# A nanobody interface on biotin carboxyl carrier protein

The surface covered by this nanobody combined a proline-rich loop with neighbouring strands bearing aromatic, aliphatic and acidic side chains. It belonged to the biotin carboxyl carrier protein of acetyl-CoA carboxylase from Actinomycetota. All structures, and every verdict on whether binding rose, fell or held steady, came from computation rather than measurement.

Target sequence: MATIKATMPGVFYRRPSPDADPYVEEGGSFTPGQTIALIEVMKTFNELKAEDAGRITRFLIDDGDEVSMGQDIAEVDG

Starting nanobody: QVQLQESGGGLVQPGGSLRLSCAASGLLFSIYRASWYRQAPGKERELVATTNTNGSKTQYADSVKGRFTISRDNAKNTVSLQMNSLKPEDTAVYYCNLDLDYYGIEGDYWGQGTQVTVSS

Predicted complex (target, then binder):
């Protein structure tokens, strides 16, 4: 099973604002360079972007969860 | 280092148009609400226009409705104010503002302002 991994430690978020839809839904497809999530470090928000095309089958973590570098955050196929 | 830089101000005759621009750097622009404020001599700073993070919702001061249009380009990290049918009463320093309220994480940033003068 292929996964998307966190590129830095921090706090994970799936959406550009609390009232917005997620960047990519479970079951949704994505393309290279597309923003998948944000990782927040000390009030600085960093985009987590896809390197390859694919489809998210499920997220392994929730908004507000801490992540470590290299941690699996989503399962993908594609 | 967050920087907001306004441009596009100047002197214009009544009935004329100007387009203000605000370029942002040092932050993830697309998660901030963006606004334009103005302050005329001897008056309090007032909200002119505001837009949400993706530009889909906008609000305007009554005094500028139908004449001014706020817009944003998240790919270029800019927010703009198209000002048409300008009146002497629009003379002010115009300020760009970016505001964040993201799950209790807050931020508030201001540019240094650009002068707009509407005079015969």
């Amino acid at each position: 099973m292929a996964t998307i991994k966190a590129t830095m430690p921090g706090v994970f978020y799936r959406r550009p604002s609390p009232d917005a839809d997620p960047y990519v839904e479970e079951g949704g497809s994505f393309t290279p360079g597309q923003t998948i999530a944000l990782i927040e470090v000390m009030k600085t928000f960093n985009e987590l972007k896809a390197e390859d095309a694919g489809r998210i089958t499920r997220f392994l973590i929730d908004d507000g969860d801490e992540v470590s570098m290299g941690q699996d955050i989503a399962e993908v196929d594609g | 280092q967050v920087q907001l830089q306004e441009s596009g101000g100047g002197l214009v005759q009544p009935g004329g148009s100007l387009r203000l621009s605000c370029a942002a750097s040092g932050l993830l622009f697309s998660i901030y609400r963006a606004s334009w404020y103005r302050q005329a001599p001897g008056k309090e700073r007032e909200l002119v226009a505001t837009t949400n993070t993706n530009g889909s919702k906008t609000q305007y001061a009554d005094s500028v409705k139908g004449r001014f249009t706020i817009s944003r380009d998240n790919a270029k990290n800019t927010v703009s104010l198209q000002m048409n049918s300008l009146k002497p009463e629009d003379t002010a320093v115009y300020y760009c503002n970016l505001d964040l309220d993201y799950y209790g994480i807050e931020g508030d940033y201001w540019g240094q302002g650009t002068q707009v003068t509407v005079s015969s």

Residues are numbered sequentially along each chain, not by an antibody scheme. Initially, the binder's CDR1 residues L28 and I31 both rested on target F45, with L28 also reaching E47 and I31 reaching P16. In CDR3, Y102 and Y103 lay against target Y13 and P18, while I105 covered E40, K43 and F45. Each round was built on and compared with the best design so far, called the reference.

## CDR2 and CDR3 along the proline-rich loop

Round 1 combined T53I in CDR2 with D101S and G107L in CDR3, and the predicted effect was positive. Binder T53 had only grazed target S17, whereas isoleucine settled against P16. L107 reached target K43, which glycine had not steadily touched, and position 101 stayed marginal to P18. The unchanged binder L100 also gained contact with target F45. Added nonpolar contact plausibly helped, although no substitution could be credited individually. All three entered the reference.

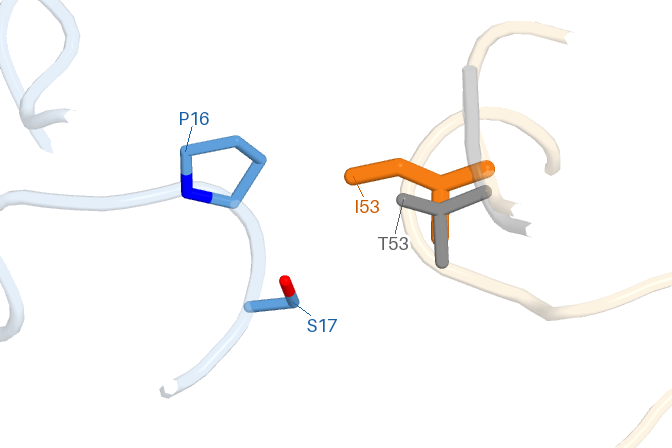
T53I beside target P16 and S17, with the old side chain in gray, the new one in orange and target residues in blue. The close-ups each come from a single predicted structure, whose polar contacts are dashed; the text counts only contacts that most of the models share.

In round 2, I53W scored above the reference and was retained. Tryptophan kept the contact with target P16 and extended to S17 and A20, suggesting that its broad indole ring covered the loop better than isoleucine could. Elsewhere, binder I31 gained target L38, and Y102 lost its packing against P16.

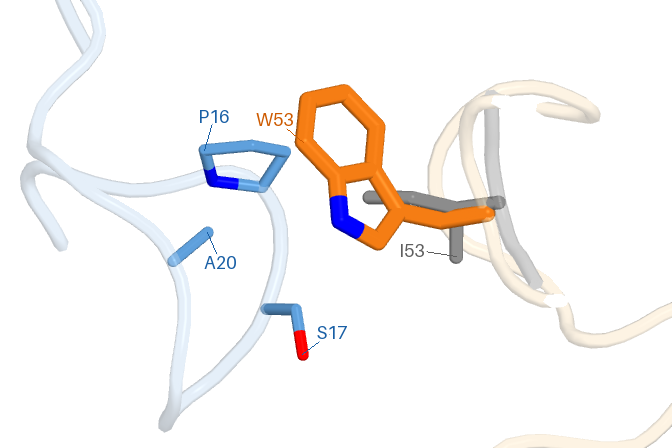
I53W with target P16, S17 and A20.

Round 3 tested Y102D, which was predicted to bind far worse. The tyrosine had contacted target Y13, S17, P18, L38 and F45 and formed a hydrogen bond to the R15 backbone; aspartate merely brushed P18. Binder I31 also lost L38, and I105 lost E40. New interactions, including a salt bridge from binder K57 to target D19, apparently could not offset placing a short, charged group in this largely nonpolar site.

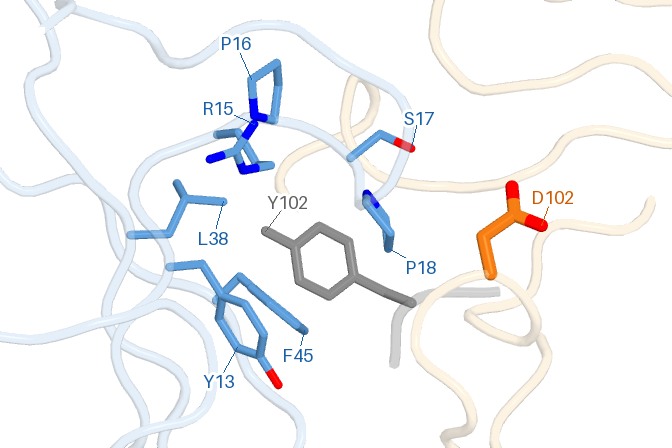
Y102D with target Y13, R15 to P18, L38 and F45.

The CDR2 substitution N54D, in round 4, was predicted to bind better and was carried forward. Neither asparagine nor aspartate touched the target consistently, so the contacts did not explain the gain.

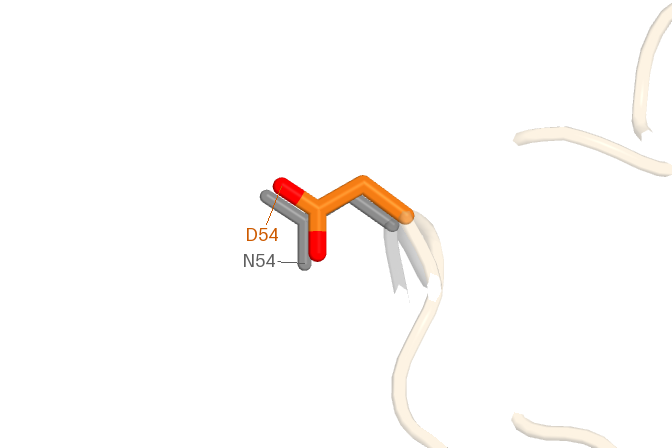
N54D, with no target residue close enough to be drawn.

Round 5 brought together W53R, S101D and E106K, and scored far below the reference. Arginine retained target P16 but gave up S17 and A20. Binder position 101 still only skimmed P18, and position 106 made no stable contact with either side chain. Reduced coverage of the loop was a likely cause, though the accompanying charge changes could have contributed.

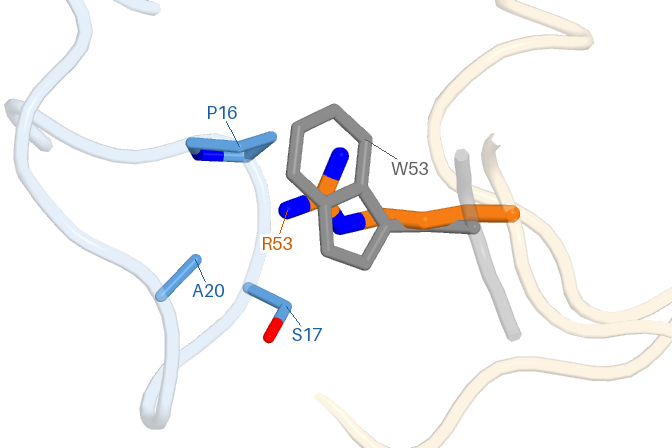
W53R from round 5, with target P16, S17 and A20.

Round 6 made W53R alone, and its predicted effect was strongly negative. No reliable binding arrangement emerged, so the arginine's contacts could not be assigned. This substitution was thus sufficient for a large predicted loss, perhaps because a flexible, charged chain replaced a flat surface that had rested on target P16, S17 and A20.

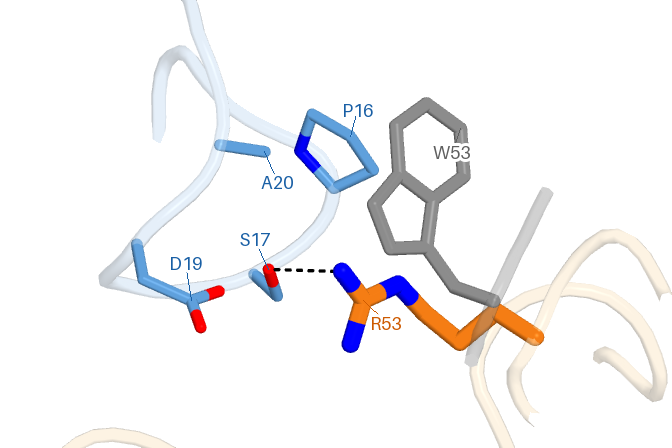
W53R from round 6, with target P16, S17, D19 and A20.

With Y102I in round 7, the design was predicted to bind much worse. Isoleucine still touched target P18 and F45, but lost Y13, S17, L38 and the hydrogen bond to R15. Nonpolar character alone seemed insufficient without the reach and hydrogen bonding of tyrosine.

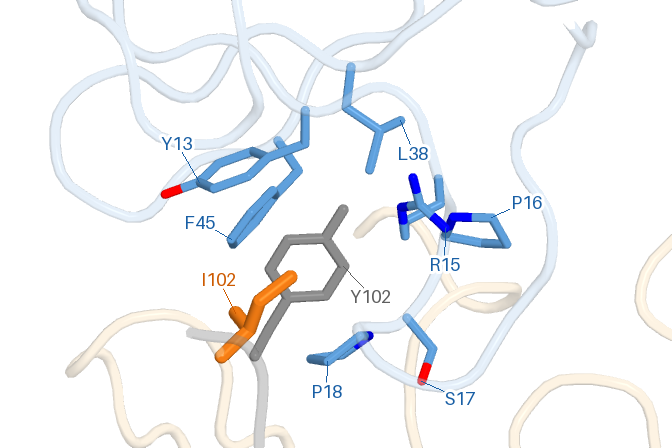
Y102I with target Y13, R15 to P18, L38 and F45.

## CDR1 and CDR3 over the strands

Round 8 joined I31N, S101K and Y103L, with a strongly negative predicted effect. In the reference, binder I31 lay on target P16, L38 and F45, while Y103 met Y13 and P18 and formed a hydrogen bond with D63. The variant could not be placed confidently. Disturbing either set of contacts might have been responsible, and a cost from the peripheral lysine could not be excluded.

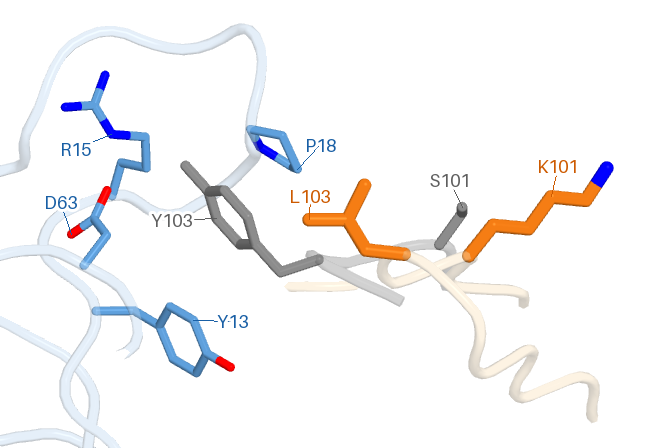
Y103L and S101K laid onto the earlier design's pose, with target Y13, R15, P18 and D63.

I105L, in round 9, scored far below the reference. Leucine contacted the same target residues as isoleucine, namely E40, K43 and F45, which left the loss unexplained. The isomers branch at different carbons, and this may have altered the fit or the preferred conformation of CDR3.

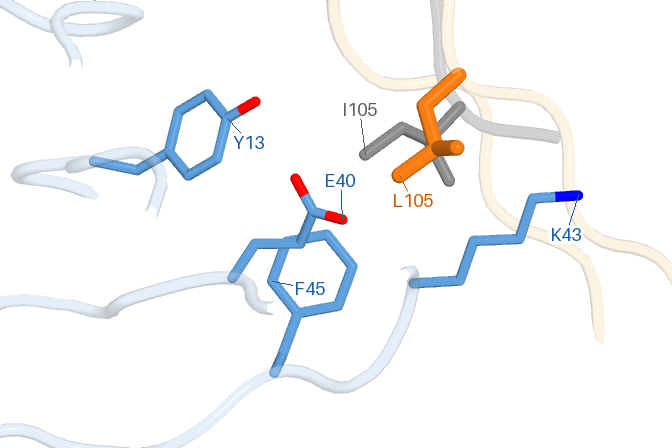
I105L with target Y13, E40, K43 and F45.

Round 10 introduced L28N in CDR1, and the variant was predicted to bind far worse. Leucine had rested against target F45 and E47; with asparagine, the complex had no dependable model. An amide of similar size was presumably a poor substitute for hydrocarbon beside the phenylalanine ring.

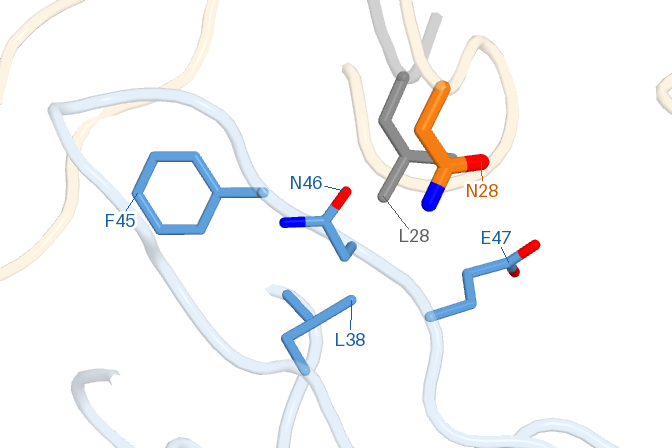
L28N with target L38, F45, N46 and E47.

For I31W, W53F and S101I together, in round 11, the predicted effect was again strongly negative. The binder's placement became uncertain. Tryptophan may have crowded the space that I31 filled between target P16, L38 and F45, or phenylalanine may have covered the loop less well, but the three substitutions could not be separated.

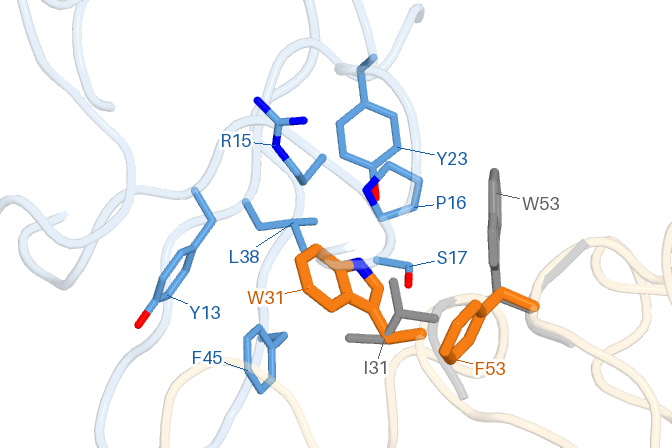
I31W and W53F laid onto the earlier design's pose, with target residues including P16, S17, L38 and F45.

In round 12, L28Y scored well below the reference, by a wide margin. Tyrosine preserved the contacts with target F45 and E47, added L38 and formed a hydrogen bond to E47. These gains did not account for the result. Taken with L28N, it suggested a preference for a moderately sized aliphatic side chain here.

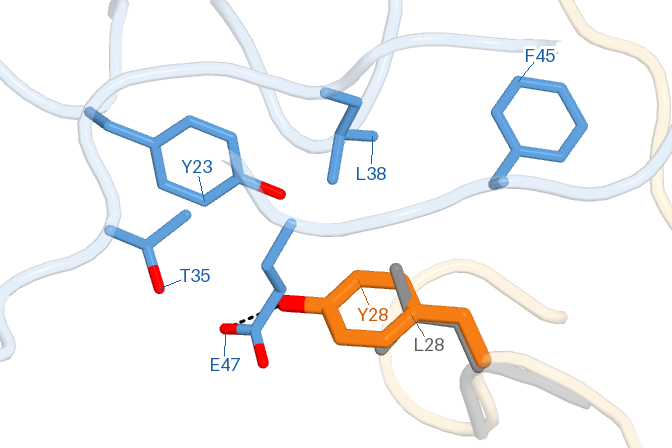
L28Y with target Y23, T35, L38, F45 and E47.

Round 13 combined I31E, L100G and Y102F, and was predicted to bind much worse. No trustworthy arrangement was obtained. The substitutions put a charge at a nonpolar CDR1 contact, deleted the L100 side chain and removed the hydroxyl of Y102. All three binder positions had touched target F45, but their separate contributions remained unknown.

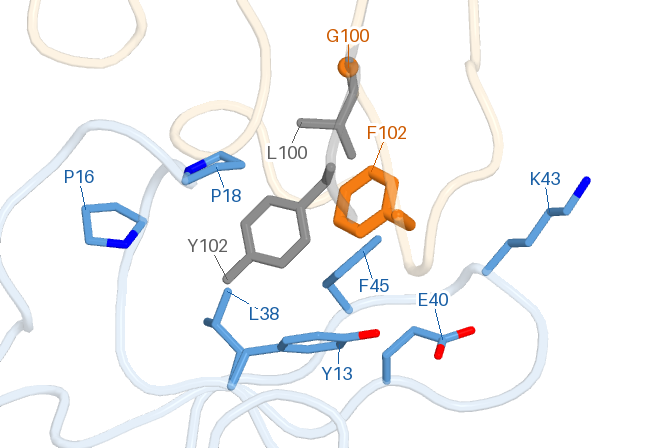
Y102F and L100G laid onto the earlier design's pose, with target residues including Y13, P18, L38 and F45.

## Positions 53, 102 and 103 around the target's prolines

The set W53Y, E106I and L107E, in round 14, scored far below the reference. Tyrosine still reached target P16, S17 and A20, and binder position 106 remained without a steady partner. Glutamate at 107 only grazed target K43, with no salt bridge despite the opposite charges, and binder I31 lost L38. Weaker nonpolar packing may have mattered, but the tyrosine could be neither blamed nor cleared.

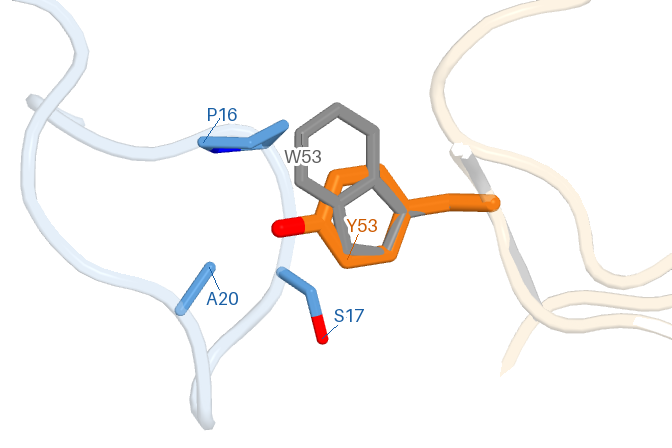
W53Y with target P16, S17 and A20.

Round 15 tested W53V, whose predicted effect was large and negative. Valine touched target P16 and S17 but fell short of A20. Binder Y102 regained P16, while L107 lost K43. As with isoleucine, a small aliphatic group seemed unable to match the coverage of the indole.

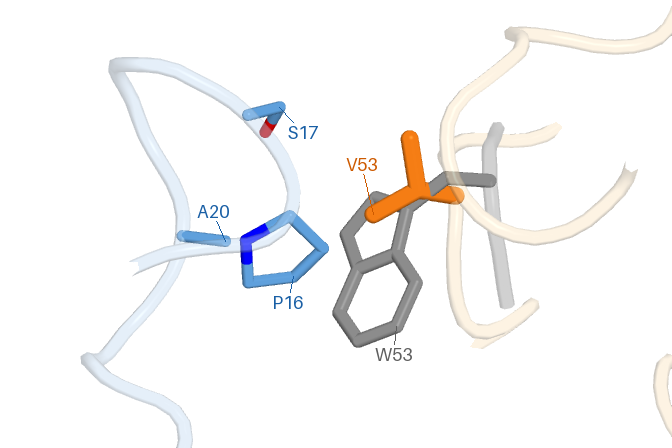
W53V with target P16, S17 and A20.

Y103Q, in round 16, was predicted to bind far worse. Glutamine kept target Y13 but lost both P18 and the hydrogen bond to D63. Either loss might have mattered, since aromatic rings often pack favorably on proline.

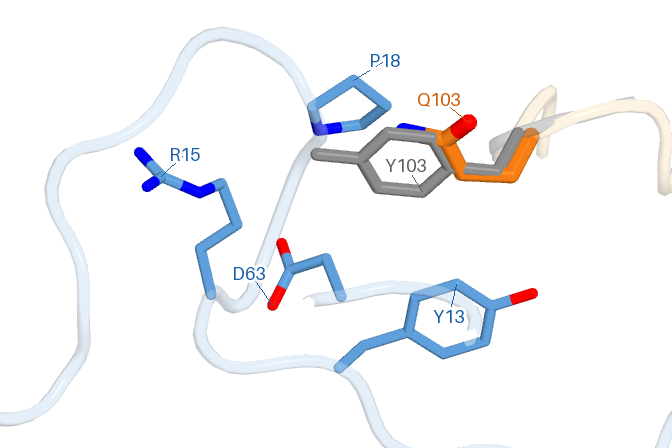
Y103Q with target Y13, R15, P18 and D63.

In round 17, Y102M scored far below the reference. Like isoleucine, methionine retained only target P18 and F45. Its extra length restored neither the wider packing nor the hydrogen bond to R15, consistent with a site suited to a rigid ring bearing a polar group.

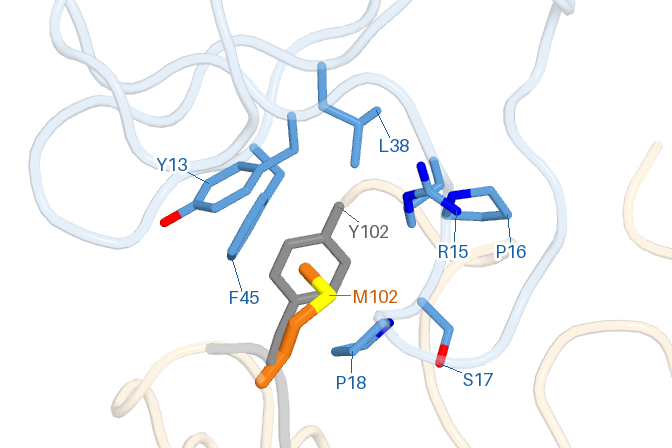
Y102M with target Y13, R15 to P18, L38 and F45.

Round 18 made Y103F, and the predicted effect was about neutral, leaving the reference unchanged. Phenylalanine stayed on target Y13 and P18 and also lay against R15 and D63, without the hydrogen bond. Set beside Y103Q, this implied that the ring mattered more than the hydroxyl.

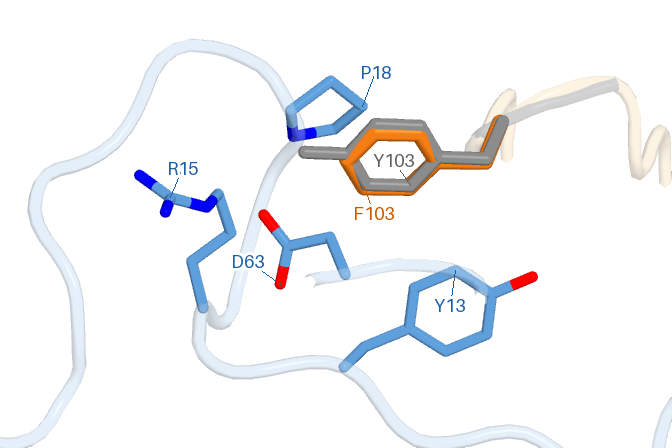
Y103F with target Y13, R15, P18 and D63.

With Y102R in round 19, the design was predicted to bind much worse. Arginine kept only target P18, losing the remaining packing and the bond to the R15 backbone. Length and hydrogen-bond donors apparently could not replace the tyrosine's shape, and a positive charge may have been unwelcome in these nonpolar surroundings.

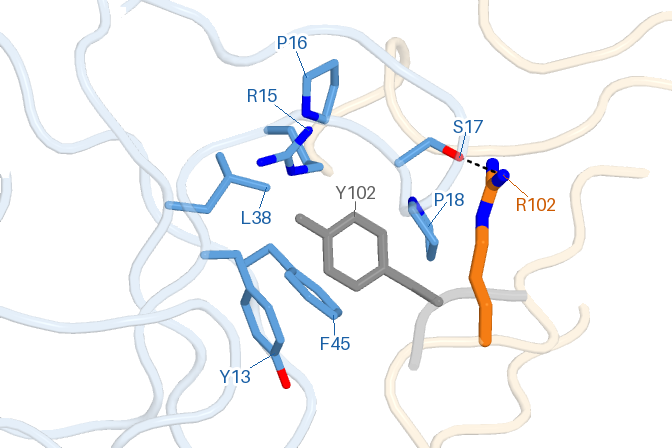
Y102R with target Y13, R15 to P18, L38 and F45.

## The resulting interface

The best design was the reference established in round 4, which differed from the start by T53W, N54D, D101S and G107L. It was predicted to bind far better than the starting nanobody, and its interface was modelled with confidence.

Final nanobody: QVQLQESGGGLVQPGGSLRLSCAASGLLFSIYRASWYRQAPGKERELVATTNWDGSKTQYADSVKGRFTISRDNAKNTVSLQMNSLKPEDTAVYYCNLDLSYYGIELDYWGQGTQVTVSS

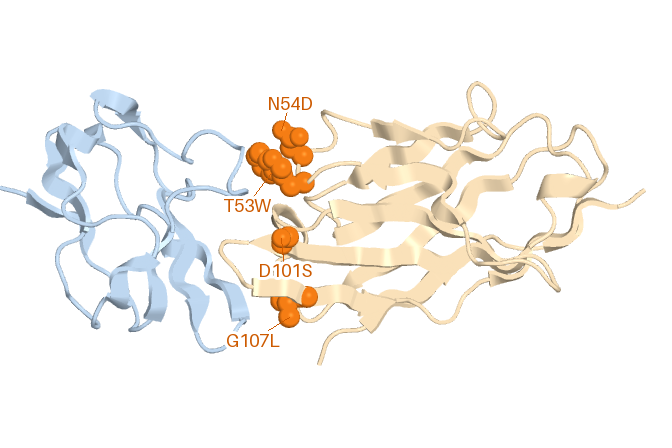
The final complex, with the target in pale blue, the binder in pale orange and the side chains that differ from the start as orange spheres.

The predictions favored a binder that laid aromatic rings along the target's proline-rich loop: tryptophan at 53 over P16, S17 and A20, tyrosine at 102 spanning Y13, P18, L38 and F45 while bonding to the R15 backbone, and tyrosine or phenylalanine at 103 against Y13 and P18. Around target F45 they favored aliphatic side chains of particular shape, namely leucine at 28 and isoleucine at 105. Binder I31 and L100 shared that patch and L107 met target K43, although these positions were only changed in combinations. Aspartate was preferred to asparagine at 54, for reasons the contacts did not reveal.

The predictions argued against charged or aliphatic replacements at binder positions 53 and 102, glutamine at 103, asparagine or tyrosine at 28, and even leucine at 105. Overall, they favored closely fitted aromatic and aliphatic surfaces, and an added hydrogen bond or salt bridge did not make up for disturbing them.